# Fitting a minibinder to a PadR domain

A tyrosine stands in the middle of this site, on a helix that carries an arginine to either side of it. The target is the PadR N-terminal domain-containing transcription regulator from Haloferacaceae, and the binder is a 90-residue minibinder. Every structure and outcome here comes from prediction, with no affinity measured.

Target sequence: MRDQAQWMNKASIPILELLDESGIALPGQSIALNLDRILTAAPSRATVYRALDPLEDHGLIEHVTGESKHYIITEKGQQFLAGELQADEL

Starting binder: PPKHRPMRVRITVTVEIGGERVPVLRVDATVSSREAAEDVFDAAVDAVDDPDAIFELVIDDGEHSRTVTAKPEEFQNRALKAYDELVARQ

The binder's first helix lays Asp42, Val45 and Asp46 against the target helix bearing Arg45, Ala46, Tyr49 and Arg50. The following binder loop reaches the target's Gln29 and Arg45, and the second helix adds Glu73, Gln76 and Asn77. All mutations are in the binder, and each candidate is built on the incumbent, the best design so far.

## The binder's periphery and second helix

Per the model, T14S moves binding neither up nor down. Thr14 lies on the binder's first strand without steady target contact, and serine has none either, so the lost methyl group seems to matter little. The starting design remains the incumbent.

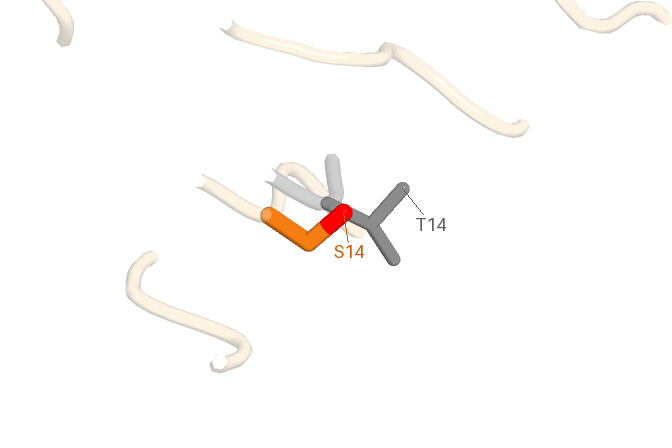
T14S, with no target residue near enough to draw; close-ups show old side chains in gray, new ones in orange and target residues in blue. Here and below, any dashes link polar atoms that lie close in one sampled model; the text follows the consensus of the predictions, so the two can differ.

If I had to sum up the prediction for E73Q with Q76H in a word, it'd be neutral. Glu73 hydrogen-bonds to the backbone of the target's Gly28 and Gln29; glutamine instead bonds to Tyr71 and packs against Tyr49 and Leu52. His76 keeps Gln76's contact with the target's Arg50 but lets go of Ala46, and binder Asn77 loses its bond to Asp53. Gains and losses may cancel, and neither mutation is kept.

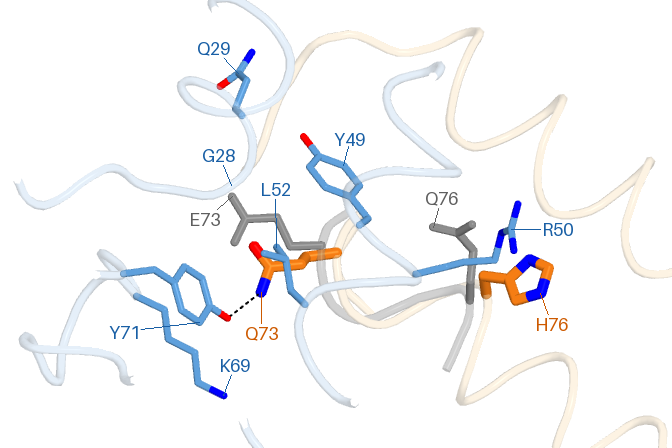
E73Q and Q76H with the target's Gly28, Gln29, Tyr49, Arg50, Leu52 and Tyr71.

Applied to this binder, D52E is predicted to be neutral. This loop position makes no lasting target contact with either acid, and the charge is unchanged. Asp52 stays.

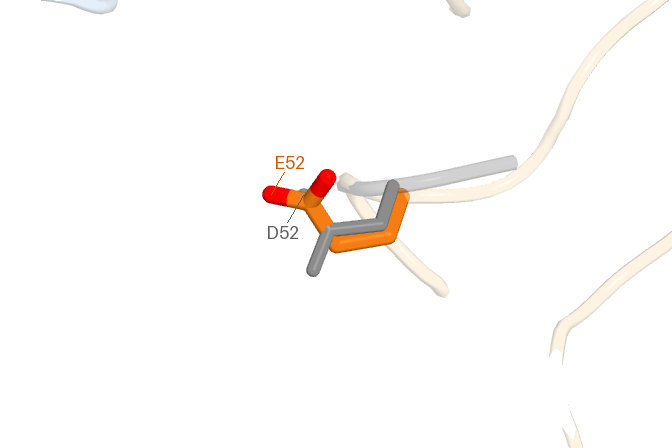
D52E, with no target residue close enough to appear.

## The start of the target helix and its flanks

With D46E, E73D and Q76E in place, predicted binding falls. Binder Asp46 hydrogen-bonds to the target's Ser44 and the backbone of Arg45 and Ala46, apparently capping the start of the helix, where backbone NH groups lack partners. Glutamate could overshoot that spot, while Asp73 could fall short of Gly28 and Gln29. The model cannot place this candidate reliably, so the blame stays shared and the set is dropped.

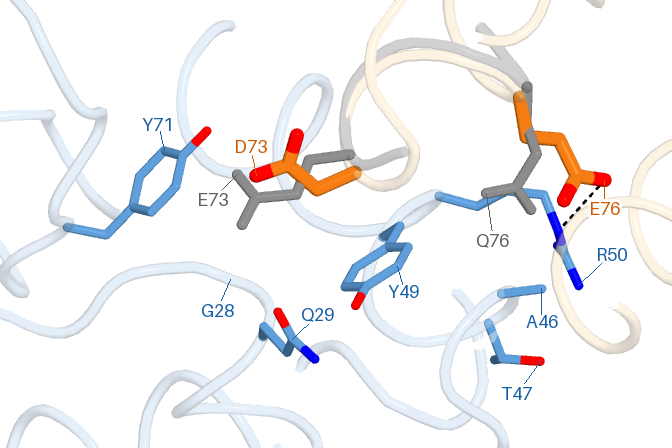
E73D and Q76E with the target's Gly28, Gln29, Ala46, Tyr49 and Arg50.

With the incumbent as the baseline, D42N, E73D and Q76Y lower predicted affinity. Asparagine lacks the charge behind binder Asp42's salt bridge to the target's Arg50, position 73 is again shortened, and Tyr76 brings a large ring toward the target helix. Any of these could hurt, and no convincing complex emerges to distinguish them. None is retained.

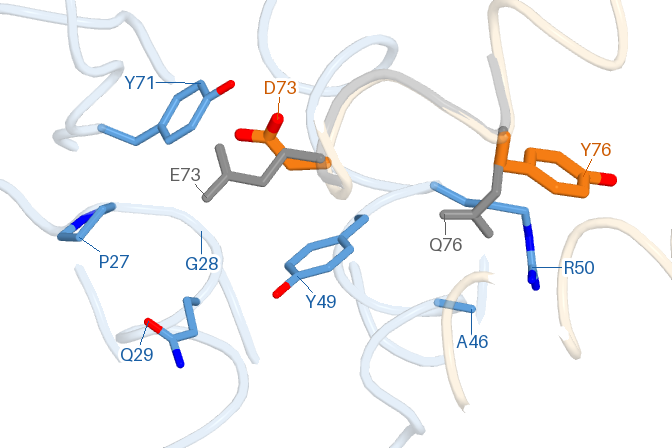
E73D and Q76Y beside the target's Gly28, Gln29, Ala46, Tyr49 and Arg50.

Per the model, D46W sends binding sharply downward, leaving the binder without a dependable placement. Here the position is tested alone. An indole cannot accept the hydrogen bonds that the carboxylate takes at the target's Ser44, Arg45 and Ala46, and it probably crowds them too. Asp46 stays.

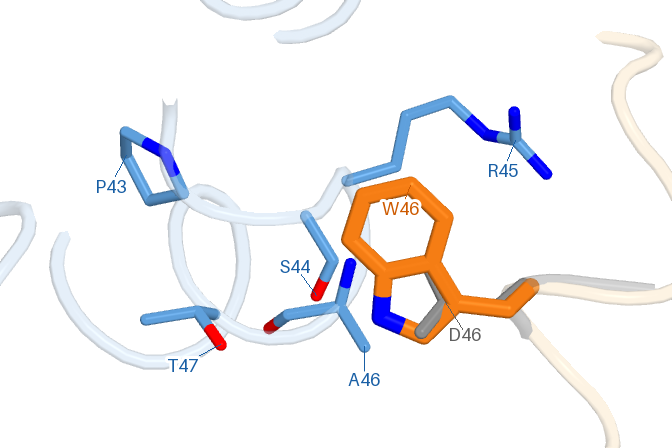
D46W laid onto the incumbent's pose, near the target's Ser44, Arg45 and Ala46.

In a word, the prediction for E73Y is worse. Binder Glu73 fits between the target's Gly28 and Tyr49, and I suspect a rigid aromatic ring suits that space less well than a flexible chain. The docking is too uncertain to confirm this, and the mutation is discarded.

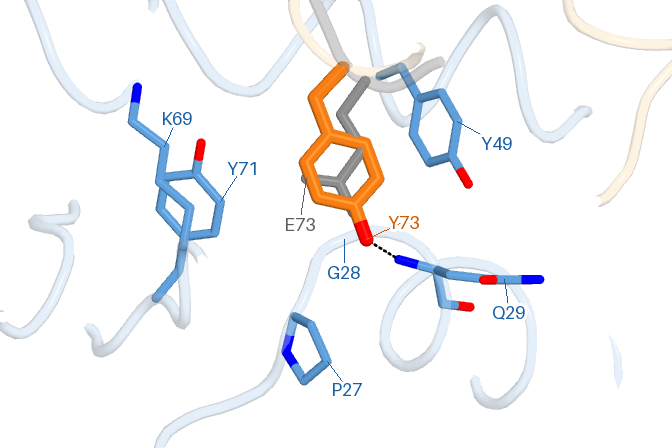
E73Y among the target's Gly28, Gln29, Tyr49 and Tyr71.

Applied to this binder, D46E with V48K is predicted to be detrimental, and no trustworthy pose results. The capping acid is lengthened again. Binder Val48 engages the target's Arg45 through its backbone, which lysine could also do, but lysine brings a positive charge near that arginine. The effects cannot be separated, and both mutations are left behind.

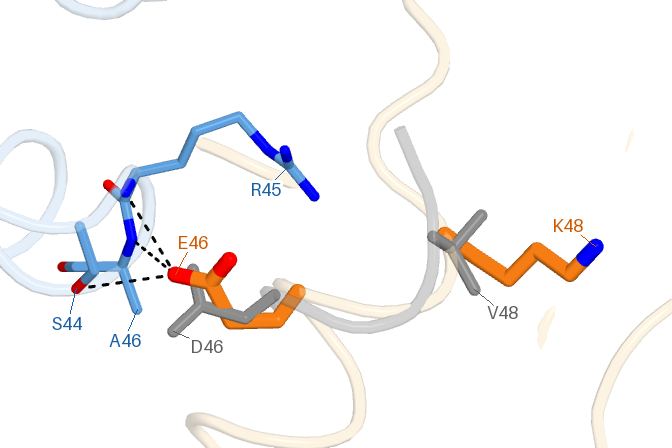
D46E and V48K by the target's Ser44, Arg45 and Ala46.

## Along the helix from Arg45 to Arg50

With Q76S in place, predicted binding rises. Serine gives up Gln76's packing and backbone hydrogen bond at the target's Ala46 but still touches Arg50. Binder Asp42 now packs against that arginine, and Glu38 gains a salt bridge to it, while Glu73 stops packing on Gly28. The smaller side chain may let Arg50 settle against the binder's first helix. This candidate becomes the incumbent.

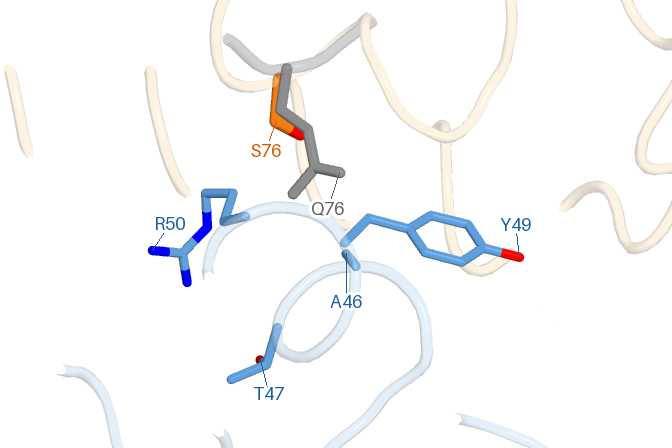
Q76S facing the target's Ala46, Thr47, Tyr49 and Arg50.

Against this new baseline, D46K with E73T lowers predicted affinity steeply, and the binding mode becomes uncertain. Lysine puts a positive charge at the start of the target helix, where a negative one is generally favored, and threonine probably lacks Glu73's reach toward Gly28 and Gln29. The result echoes the other replacements of binder Asp46, though Thr73 may contribute. Both are rejected.

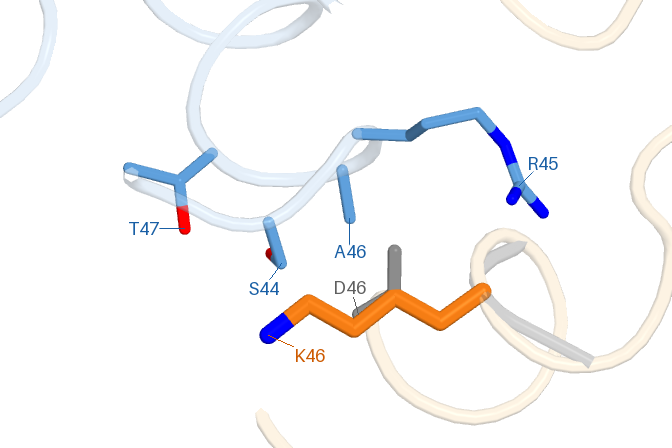
D46K laid onto the incumbent's pose, with the target's Ser44, Arg45 and Ala46.

Per the model, D49E with E73L leaves binding about where it was. Binder Asp49 bonds to the target's Gln29 and forms a salt bridge with Arg45; Glu49 loses the bridge, keeping the packing and a backbone hydrogen bond to Gln29. Leu73 retains only the packing against the target's Tyr49, which suggests that Glu73's charge and hydrogen bonds are dispensable here. The incumbent stands.

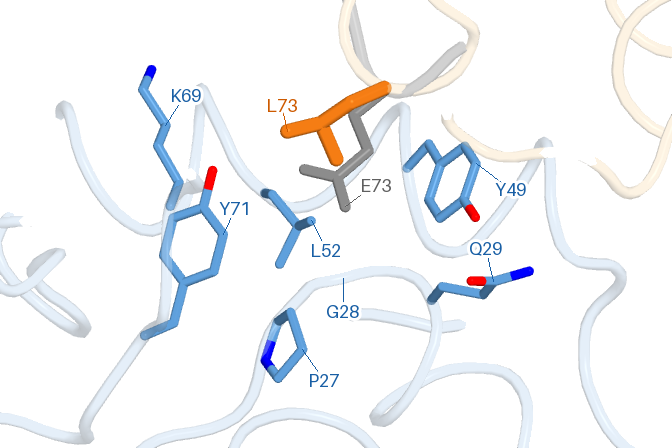
E73L with the target's Gly28, Gln29, Tyr49, Leu52 and Tyr71.

Summed up briefly, the prediction for D42E, V48P and D49G is much worse. The binder's acid facing Arg50 grows longer, proline constrains a backbone that bonds to the target's Arg45, and glycine removes the side chain serving Gln29 and Arg45. A distorted loop is plausible, but without a credible complex I cannot single out a cause. The set is discarded.

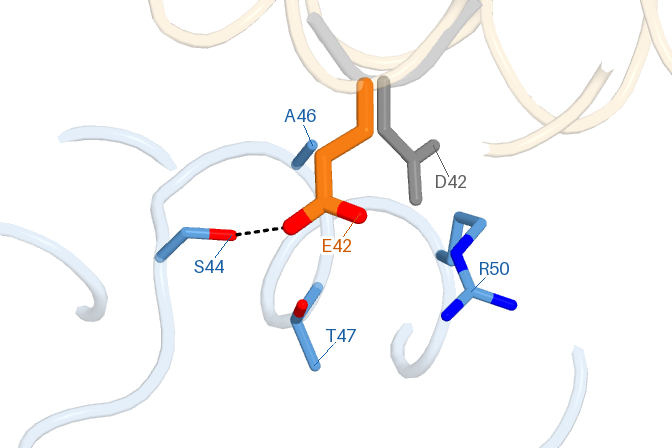
D42E near the target's Ser44, Ala46, Thr47 and Arg50.

Applied to this binder, D42N with V45I is predicted to be strongly detrimental, and the model finds no secure docking. The charge at position 42 that pairs with the target's Arg50 is removed again. Binder Val45 rests against the target's Ala46 and Tyr49, where isoleucine's extra carbon may not fit. Neither mutation is tested alone, and neither is kept.

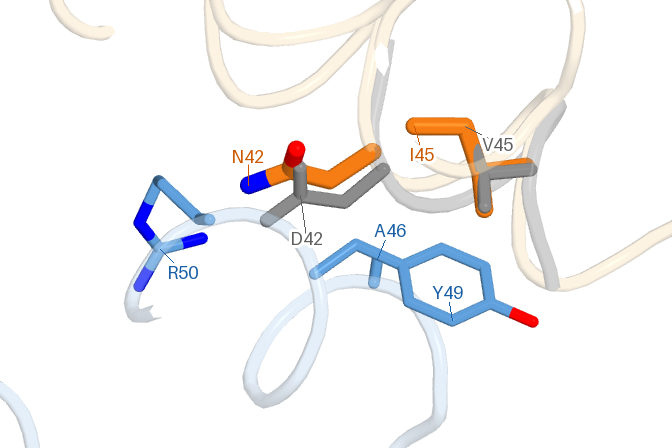
V45I and D42N against the target's Ala46, Tyr49 and Arg50.

## The binder loop and the outer edge of Arg50

With D49E and K81D in place, predicted binding rises. As before, binder Glu49 packs against the target's Arg45 and bonds to Gln29 through its backbone, without the salt bridge. Position 81, on the second helix, has no steady target contact as lysine or aspartate. The contacts do not explain the gain, although a more negative binder might suit this arginine-bearing site. Both mutations enter the incumbent.

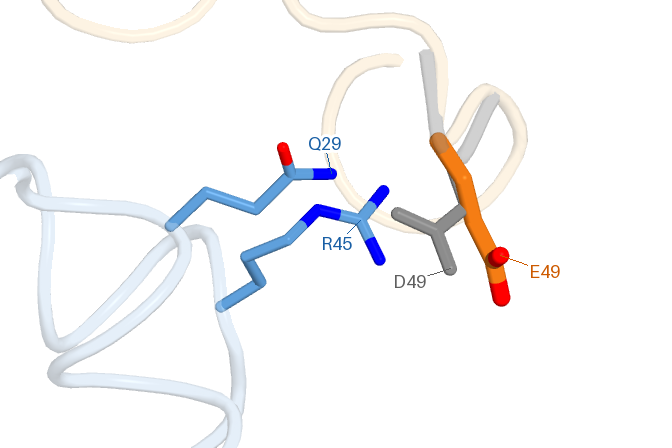
D49E beside the target's Gln29 and Arg45.

With that incumbent as the baseline, E38I and E49L lower predicted affinity. Ile38 only grazes the target's Arg50, where glutamate packs and forms a salt bridge. Leu49 still leans on Arg45 but loses the bond to Gln29. New hydrogen bonds from binder Glu73 and Asn77 apparently fail to compensate, and the pair is dropped.

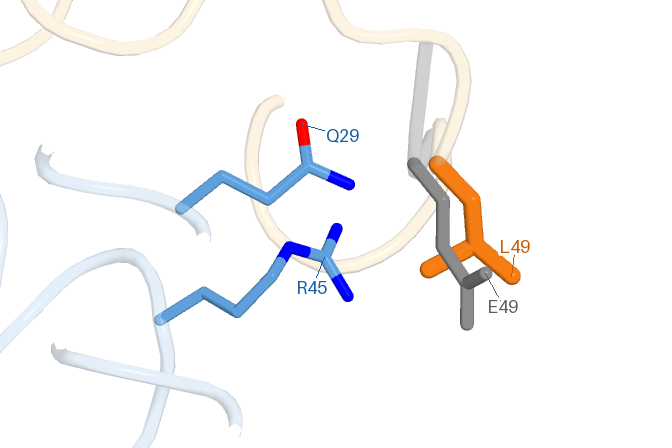
E49L with the target's Gln29 and Arg45.

Per the model, M7F, P51E and D52E move binding far downward. Locally, binder Glu51 looks attractive: where proline only touches the target's Gln29, it adds a salt bridge to Arg45 and both packing and a hydrogen bond with Tyr49. However, binder Asp46 loses a backbone bond to Arg45, and Glu49 loses its contacts. Positions 7 and 52 stay clear of the target, so any effect of theirs is probably indirect. The contacts leave so large a drop unexplained, and nothing is retained.

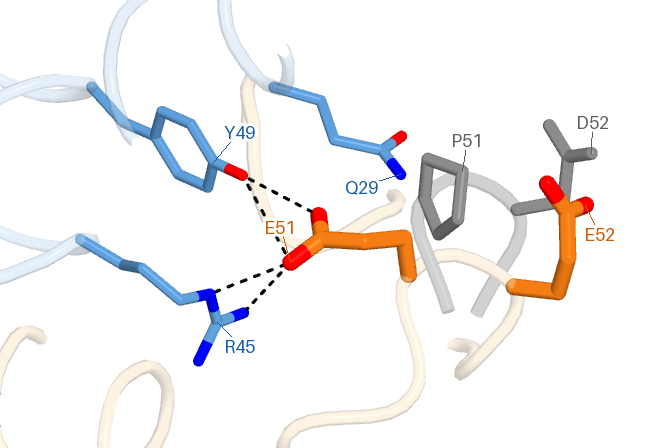
P51E and D52E with the target's Gln29, Arg45 and Tyr49.

My short verdict on the prediction for E38I alone is much worse, with no reliable pose. Isoleucine offers the target's Arg50 neither a charge nor a polar tip, which plausibly also hurts the earlier Ile38 candidate. Why that one suffers less is unclear. Glu38 stays.

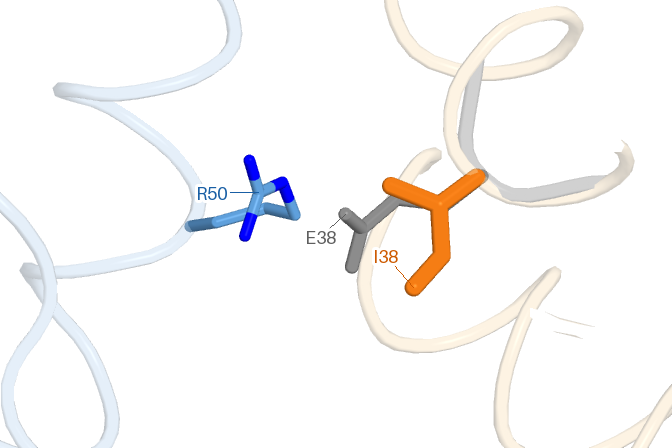
E38I laid onto the incumbent's pose, next to the target's Arg50.

Applied to this binder, P51V is predicted to be neutral. Valine packs against the target's Gln29 as proline does, so the ring itself seems unnecessary. Binder Pro72 loses a contact with Tyr49 at no evident cost, and the incumbent is unchanged.

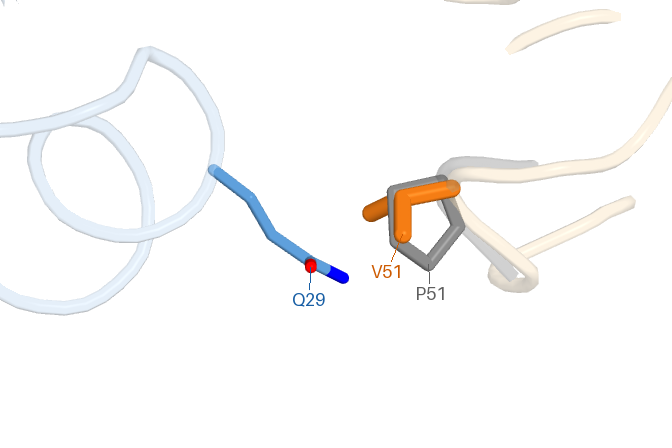
P51V beside the target's Gln29.

With P1N, E38Q and P51E in place, predicted binding rises. Binder position 1 remains away from the target. Gln38 gives up the salt bridge but keeps packing against Arg50, suggesting that a long polar side chain suffices. Glu51 again engages the target's Gln29, Arg45 and Tyr49 as binder Glu49 withdraws, and Glu73 gains packing on Leu52. Since the same Glu51 contacts also appear in a much poorer candidate, P51E cannot take sole credit. All three mutations are carried forward.

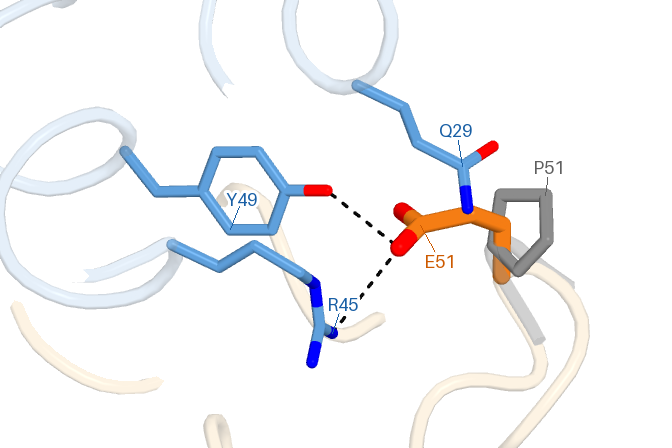
P51E among the target's Gln29, Arg45 and Tyr49.

## The interface as a whole

That candidate is the best of the run. It carries P1N, E38Q, D49E, P51E, Q76S and K81D, has a confidently modelled interface, and is predicted to bind far better than the starting design.

Final binder: NPKHRPMRVRITVTVEIGGERVPVLRVDATVSSREAAQDVFDAAVDAVEDEDAIFELVIDDGEHSRTVTAKPEEFSNRALDAYDELVARQ

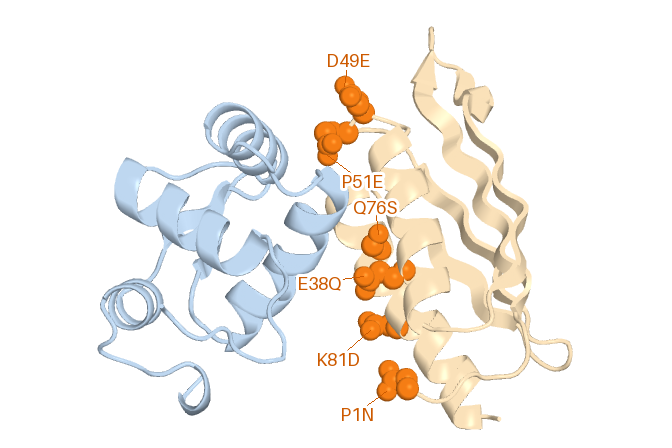
The final complex, with the target in pale blue, the binder in pale orange and side chains that differ from the start as orange spheres.

The predictions favor a short acid at binder position 46, capping the target helix at Ser44, Arg45 and Ala46. Every candidate with glutamate, lysine or tryptophan there fares worse. Around the target's Arg50 they favor Asp42 for the salt bridge, a small serine at 76, and glutamate or glutamine at 38 over isoleucine, with Asn77 bonding to the arginine's backbone. The case for Asp42, like that for keeping Val45 and Val48, rests on combined mutations.

Against the target's Tyr49, the predictions favor compact Val45 and a flexible, medium-length side chain at binder position 73. Glutamate works there, glutamine and leucine appear tolerated, and tyrosine is best avoided. In the loop, they favor Val48's backbone bond to the target's Arg45 and an acid within reach of that arginine, supplied finally by Glu51, whose value appears to depend on the mutations that accompany it.